# Fitting a Minibinder to a Bacterial Protein-Tyrosine-Phosphatase

A surface that mixes aromatic rings, polar loops and charges poses a chemical problem: a binder must cover the nonpolar groups without stranding the polar ones away from water. This bacterial protein-tyrosine-phosphatase presented such a surface to an 89-residue minibinder.

Target sequence: MKVLFVCLGNICRSPTAEGIFRRALEQAGMANDVAIDSCGVGNWHIGKAPDARAQQAAQRRGIDLSGLRARQLSEQDFAEFDYVLGMDEDNLRAMRDLKPANSQAHVGLLLDFAGTPGGEVPDPYFGGDEGFENVLDMIEAASEGLIRHLQREL

Starting binder sequence: QRNSPEDQKVLRLLYGIGYLFGIDPEDVEEIFDESKDNPEAAARLVERARKESKGQGPPELRKRKLRKVAKATDNKAILKAISEIIGFL

Modelled complex:
């Protein structure tokens, strides 16, 4: 079982989702059953560590994102991952446009697993009133739902 | 130092624009701090974004994000910067 988290730049939302979900898998005893990664639709942050503000917010919850490096989503990801989960509708559109027709990957929004179908994780970087803490809260809720979903599928 | 609520709102919008071009927050802050006013800071960020735009990823996604910002602000320097950037993407 392999799960991929996707956002725009892979420096804020998707590395945070990777870090939170890794802890959730460990706490559920599923760390050996589910592999995870994250990437971005855009290419202008490739090789960068997560945004310092995202790292600080995660660290306040005991999650270390400092070793993660941004990479770009590719067609091969839809062959390798069973779940490809975006943060917002722009991500979802880009994922659907890139997904090969023969891929069996589940493509959808992360917040579908939080009981809020169609919900989006807002980009905390781009001028919003949303804080990095609000992003963490949303991802934690979705991670709980995703764990329950995967327990039924394994 | 420019620390008014309006200056901080402009700085936050400049962070968002820089993000779409891989310009680190520290570089945006340096541009902001070295500029005499918000129009100068915005103009300098546009020129930095122009240098970073060649050969870069999905311009239509960046345009869409920039148009959302333009709808959410009435700041003339930010609106001018967005218009110039959309023009070279």
């Amino acid at each position: 079982m392999k799960v991929l988290f996707v956002c725009l730049g892979n420096i804020c939302r998707s590395p945070t989702a990777e870090g939170i979900f890794r802890r959730a898998l460990e706490q559920a005893g599923m760390a050996n059953d589910v592999a995870i990664d994250s990437c971005g639709v855009g290419n202008w942050h490739i090789g960068k560590a997560p945004d310092a503000r995202a790292q600080q917010a995660a660290q306040r919850r005991g999650i270390d994102l400092s070793g993660l490096r941004a990479r770009q989503l590719s067609e091969q990801d839809f062959a390798e991952f069973d779940y490809v989960l975006g943060m917002d509708e722009d991500n979802l559109r880009a994922m659907r446009d890139l997904k090969p027709a023969n891929s069996q990957a589940h493509v959808g929004l992360l917040l579908d697993f939080a009981g809020t179908p169609g919900g989006e994780v807002p980009d905390p970087y781009f001028g919003g009133d949303e804080g990095f803490e609000n992003v963490l809260d949303m991802i934690e809720a979705a991670s709980e739902g995703l764990i329950r979903h995967l327990q039924r599928e394994l | 130092q420019r620390n008014s609520p309006e200056d901080q709102k402009v700085l936050r919008l400049l962070y968002g624009i820089g993000y779409l071009f891989g310009i680190d927050p520290e570089d945006v802050e340096e541009i902001f701090d070295e500029s005499k006013d918000n129009p100068e800071a915005a103009a300098r960020l546009v020129e930095r974004a122009r240098k970073e735009s060649k050969g870069q990823g999905p311009p239509e996604l960046r345009k869409r994000k920039l148009r959302k910002v333009a709808k959410a602000t009435d700041n003339k320097a930010i609106l001018k910067a967005i218009s110039e950037i959309i023009g070279f993407l």

Each candidate carried substitutions in the best binder so far, called the template, and was compared with it. All structures and substitution effects were inferred by computation rather than measured.

## 1. Arg12Met + Ile17Asn

In the binder's first helix, Arg12 lay against target Gly127, while Ile17 had no stable target contact. According to the prediction, the pair made the binder much worse at holding the target. No reliable pose emerged, perhaps because Arg12's contact was lost or asparagine destabilized the helix.

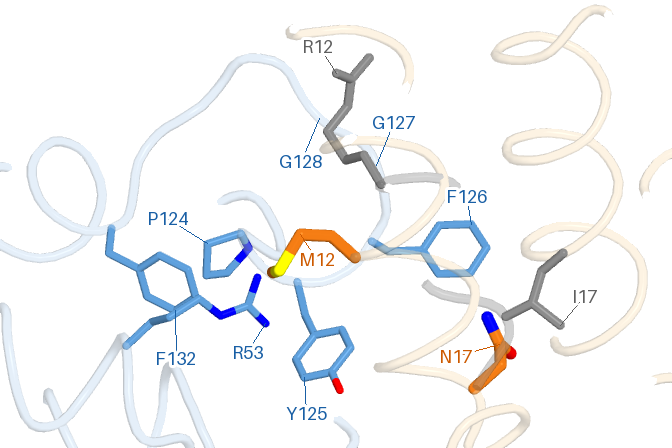
Arg12Met + Ile17Asn overlaid on the template's pose, with old side chains gray, new ones orange and target residues, including Phe126 and Gly127, blue. Here and below, any dashes link polar atoms that lie close in one sampled model; the description keeps to bonds found in a majority of the models.

## 2. Asp24Asn

Asp24, in a binder loop, formed a salt bridge with target Lys48. Introducing Asp24Asn was predicted to lower binding. The pose became uncertain, and since asparagine preserves size but removes charge, the salt bridge probably mattered.

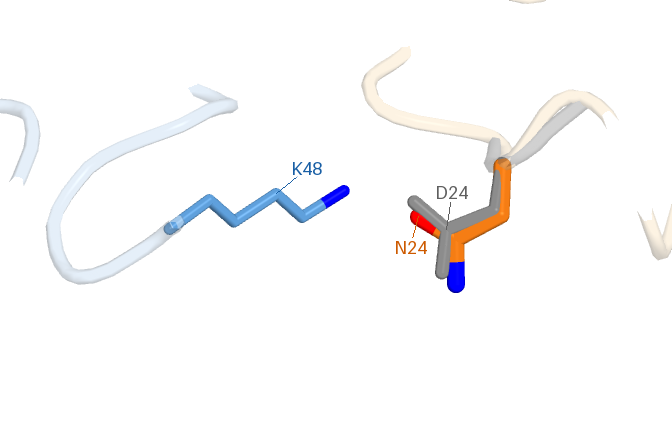
Asp24Asn overlaid on the template's pose beside target Lys48.

## 3. Phe21Val + Ile23Trp

Phe21 in the first helix grazed target Trp44, and Ile23 in the following loop grazed target Lys48. With both replaced, the modelled binder appeared to bind far less tightly. It could not be placed confidently; shrinking one side chain and enlarging the other may have disturbed local packing.

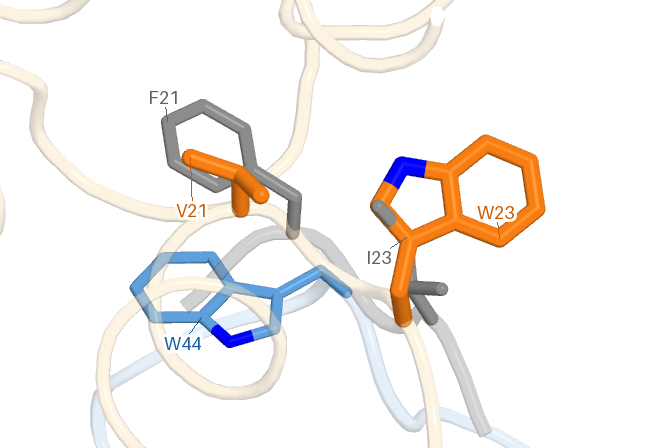
Phe21Val + Ile23Trp overlaid on the template's pose near target Trp44.

## 4. Gly57Thr + Leu61Ile

The backbone of binder loop residue Gly57 hydrogen-bonded to target Asn43, while Leu61, in the fourth helix, rested against target Leu8 and Asp90. For predicted binding, the pair was beneficial, and this candidate became the template.

Thr57 brushed target Asn43 and Trp44, and Ile61 met target Leu8 and Val41, although binder Arg12 and Pro58 lost their contacts. Isoleucine may have suited this nonpolar patch, but neither substitution was tested alone.

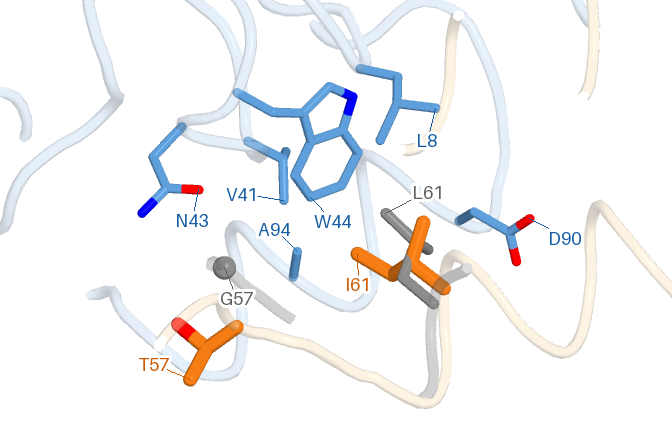
Gly57Thr + Leu61Ile with target Leu8, Val41, Asn43 and Trp44.

## 5. Tyr15Lys + Lys51Glu

Tyr15, in the first helix, lightly touched target Tyr125; Lys51, in the third, had no steady target partner. In the model, this variant looked like a worse binder than the template. Its placement was unreliable, and the sparse original contacts did not reveal which substitution was responsible.

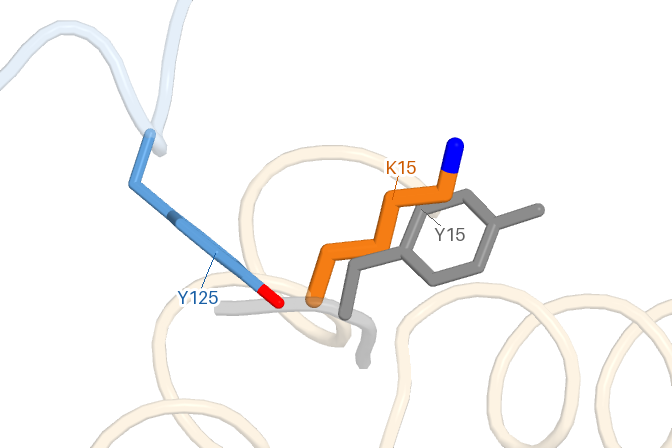
Tyr15Lys beside target Tyr125.

## 6. Thr57Leu + Ile61Trp

Thr57 skimmed target Asn43 and Trp44, and Ile61 sat against target Leu8 and Val41. Following these substitutions, the binder was expected to bind much less tightly. No dependable pose was found. Tryptophan may have been too bulky, or leucine poorly suited to a polar neighbour.

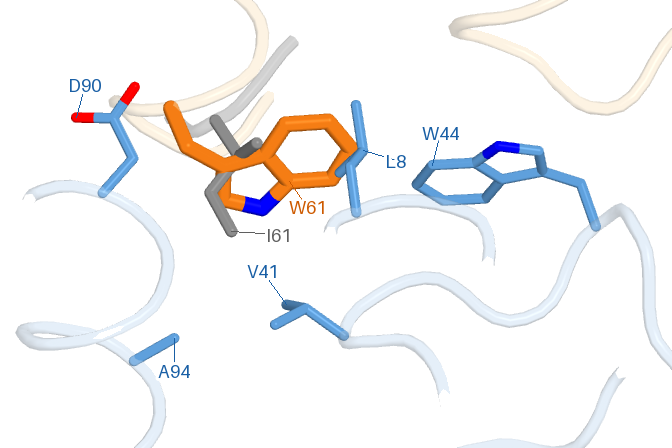
Ile61Trp among target Leu8, Val41, Trp44, Asp90 and Ala94.

## 7. Leu20Phe + Lys65Leu

In the first helix, Leu20 contacted target Phe126 and made a backbone hydrogen bond to target Trp44. In the fourth, Lys65 touched target Leu8 and paired with target Asp88, near the like-charged target Arg13. The prediction made this candidate far worse at holding the target. Its pose was unresolved, plausibly through crowding or loss of the salt bridge.

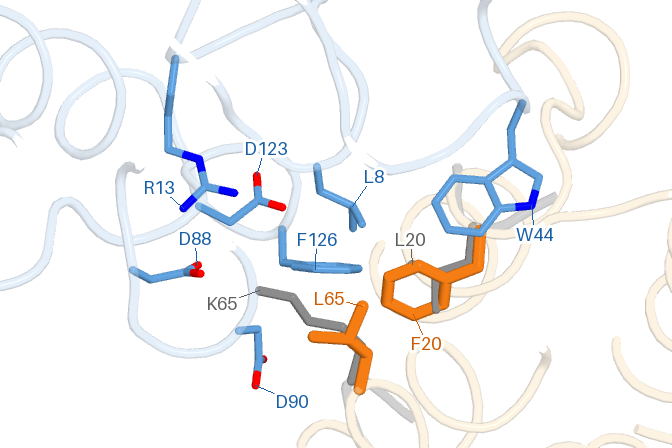
Leu20Phe + Lys65Leu with target Leu8, Trp44, Asp88 and Phe126.

## 8. Gln56Trp

Binder loop residue Gln56 leaned against target Trp44. Introducing tryptophan lowered computed binding. Trp56 made a backbone hydrogen bond to target Asn43 but lacked the original packing, suggesting that the large ring fitted less well than slender glutamine.

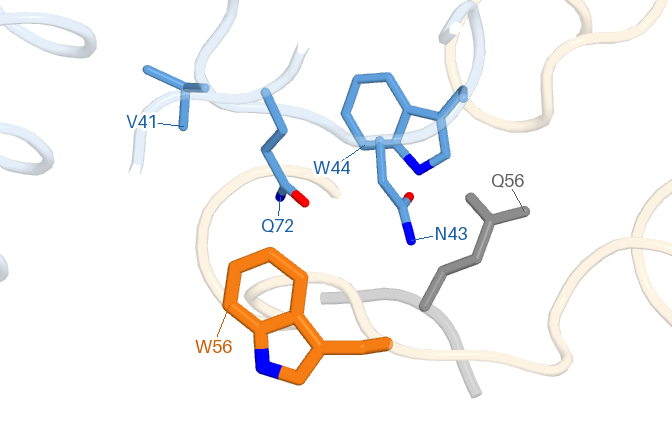
Gln56Trp near target Asn43 and Trp44.

## 9. Tyr15Trp

Tyr15 only just reached target Tyr125. With Tyr15Trp, the modelled binder appeared to bind about as tightly, and the template was retained. Trp15 merely grazed target Arg53 and Tyr125, so its larger ring probably buried little additional surface.

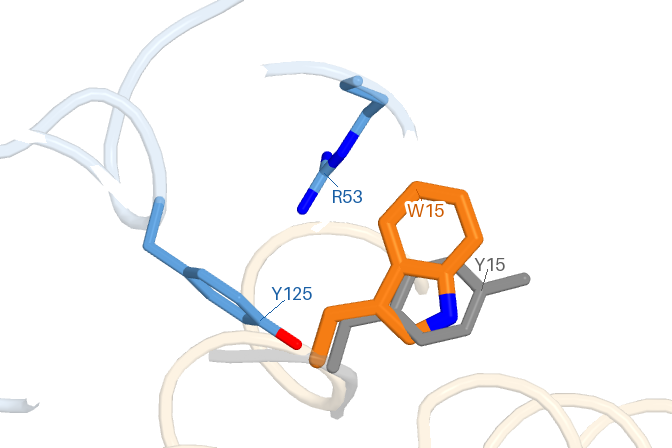
Tyr15Trp with target Arg53 and Tyr125.

## 10. Phe21Asp + Gln56Tyr

Both original residues met target Trp44, Phe21 lightly and Gln56 more closely. For predicted binding, the pair was very harmful. No trustworthy pose resulted; either a charge or extra bulk beside the target's indole ring could have been responsible.

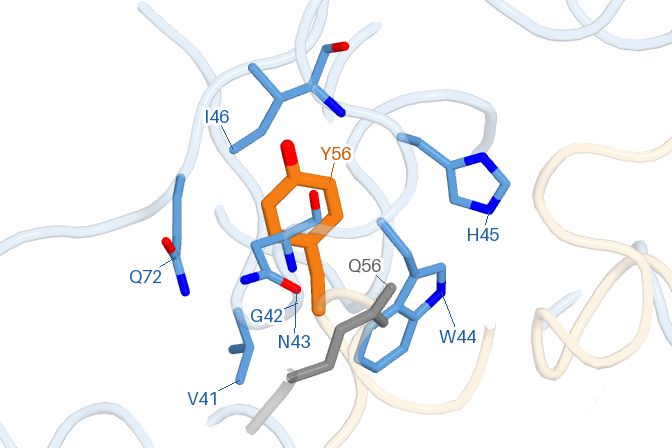
Gln56Tyr overlaid on the template's pose near target Asn43, Trp44 and His45.

## 11. Tyr15Lys + Pro58His

Tyr15 brushed target Tyr125, while binder loop residue Pro58 had no persistent target contact. This variant looked like a much better binder in the prediction and became the template.

Lys15 remained peripheral, whereas His58 settled against target Val41. New hydrogen bonds joined binder Tyr19 to target Asp123 and the binder's Gly55 backbone to target Asn43. Replacing rigid proline may have let the loop fit more closely, although its contribution was not isolated.

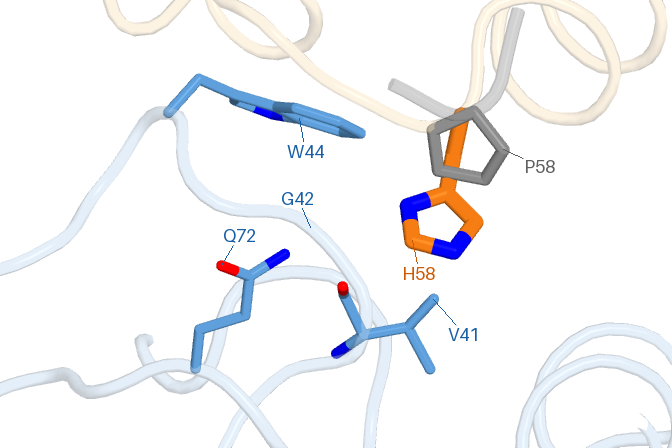
Pro58His with target Val41, Gly42, Trp44 and Gln72.

## 12. His58Phe

His58 rested on target Val41. Following His58Phe, the binder was expected to bind far less tightly. Yet Phe58 touched target Val41, Gly42 and Ala94. Broader contact apparently could not replace histidine's smaller, polar ring, which can form hydrogen bonds.

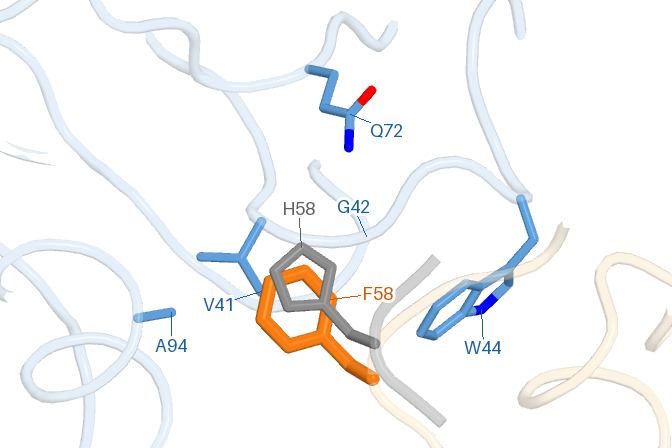
His58Phe with target Val41, Gly42 and Ala94.

## 13. Lys15Arg + Arg64Pro

Lys15 grazed target Tyr125, and Arg64, in the fourth helix, formed a salt bridge with target Asp90 near target Arg93. According to the prediction, the pair greatly weakened the binder's hold.

Arg15 kept the glancing contact, but Pro64 had no steady partner. Binder Lys65 gained a bridge to target Asp90, which probably could not offset losing arginine and placing proline within a helix.

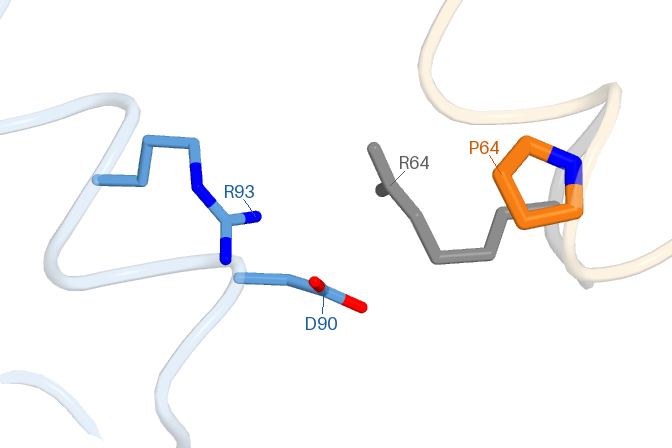
Arg64Pro near target Asp90 and Arg93.

## 14. Ile61Asn

In this template, Ile61 lightly touched target Leu8, Val41, Asp90 and Ala94. Introducing asparagine was predicted to lower binding sharply. Asn61 kept those light contacts, but binder Tyr19 lost its hydrogen bond to target Asp123. A compact nonpolar side chain here may have helped seat the wider interface.

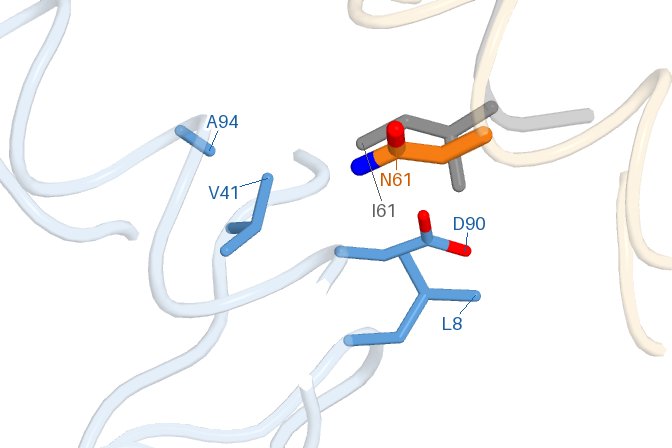
Ile61Asn among target Leu8, Val41, Asp90 and Ala94.

## 15. Arg64His

Arg64 paired with target Asp90 despite the nearby positive charge of target Arg93. With Arg64His, the modelled binder appeared to bind much less tightly. His64 instead hydrogen-bonded to target Glu144, and binder Lys65 lost contact with target Leu8. Histidine, shorter and mostly neutral, presumably could not sustain the salt bridge.

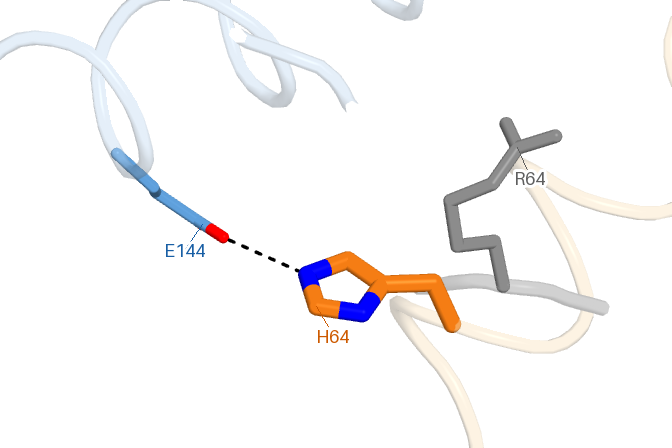
Arg64His near target Glu144, with the old binder overlaid on the new pose.

## 16. Thr57Asp

Thr57 now lay against target Asn43, hydrogen-bonding through both backbone and side chain. For computed binding, Thr57Asp was beneficial, and it was carried forward.

Asp57 stayed against target Asn43, bonded to that residue's backbone and added a hydrogen bond to target Gln72. Binder His58 also gained contact with target Trp44. The carboxylate probably anchored the loop by accepting hydrogen bonds from both polar partners.

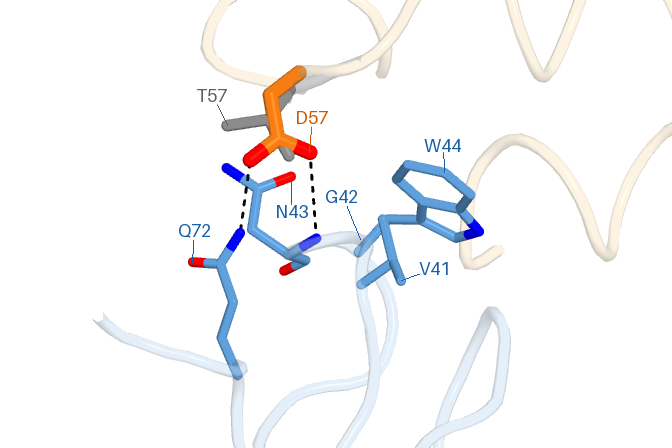
Thr57Asp with target Asn43, Trp44 and Gln72.

## 17. Leu20Gln + Phe21Tyr

Leu20 touched target Phe126 and bonded through its backbone to target Trp44, which binder Phe21 grazed. The variant looked like a far worse binder in the prediction. It had no reliable pose, possibly because both substitutions added polarity where nonpolar packing was preferred.

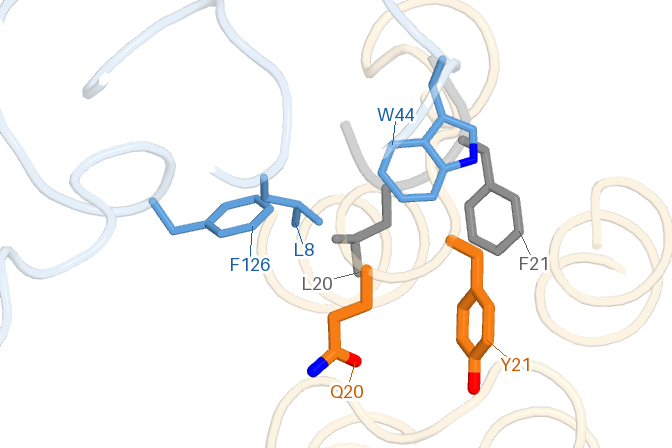
Leu20Gln + Phe21Tyr with target Leu8, Trp44 and Phe126.

## The resulting design

The best design was candidate 16, which differed from the start by Tyr15Lys + Gly57Asp + Pro58His + Leu61Ile. It was predicted to bind far better than the starting binder, with a confidently modelled interface.

Final binder sequence: QRNSPEDQKVLRLLKGIGYLFGIDPEDVEEIFDESKDNPEAAARLVERARKESKGQDHPEIRKRKLRKVAKATDNKAILKAISEIIGFL

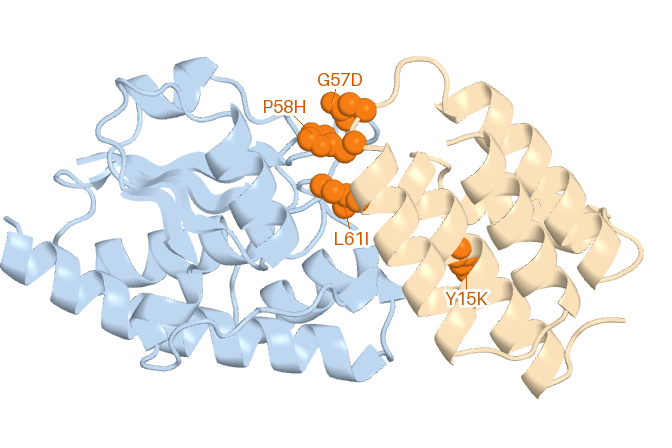
The whole final complex, with the target pale blue, the binder pale orange and side chains that differ from the start as orange spheres.

## What the target wanted

The predictions favored a polar binder loop against target residues Val41 to Trp44: glutamine at position 56, aspartate at 57 and histidine at 58, which in the final model hydrogen-bonded to the backbone of target Val41. They also favored a compact aliphatic residue at binder position 61 and complementary charges, with binder Asp24 facing target Lys48 and binder Arg64 facing target Asp90.

Binder Lys65, paired with target Asp88, and the binder's nonpolar Leu20 and Phe21 seemed worth keeping, although each was changed only in double substitutions. Binder Tyr19 nestled among target Ile11, His45, Asp123, Tyr125 and Phe126, suggesting a central role for its ring and hydroxyl, but it was never varied. Binder position 15 appeared tolerant.

The predictions argued against neutralizing binder positions 24 or 64, making 61 polar, or placing tryptophan at 56 or phenylalanine at 58. Overall, they favored matched charges and well-placed hydrogen bonds over added aromatic bulk.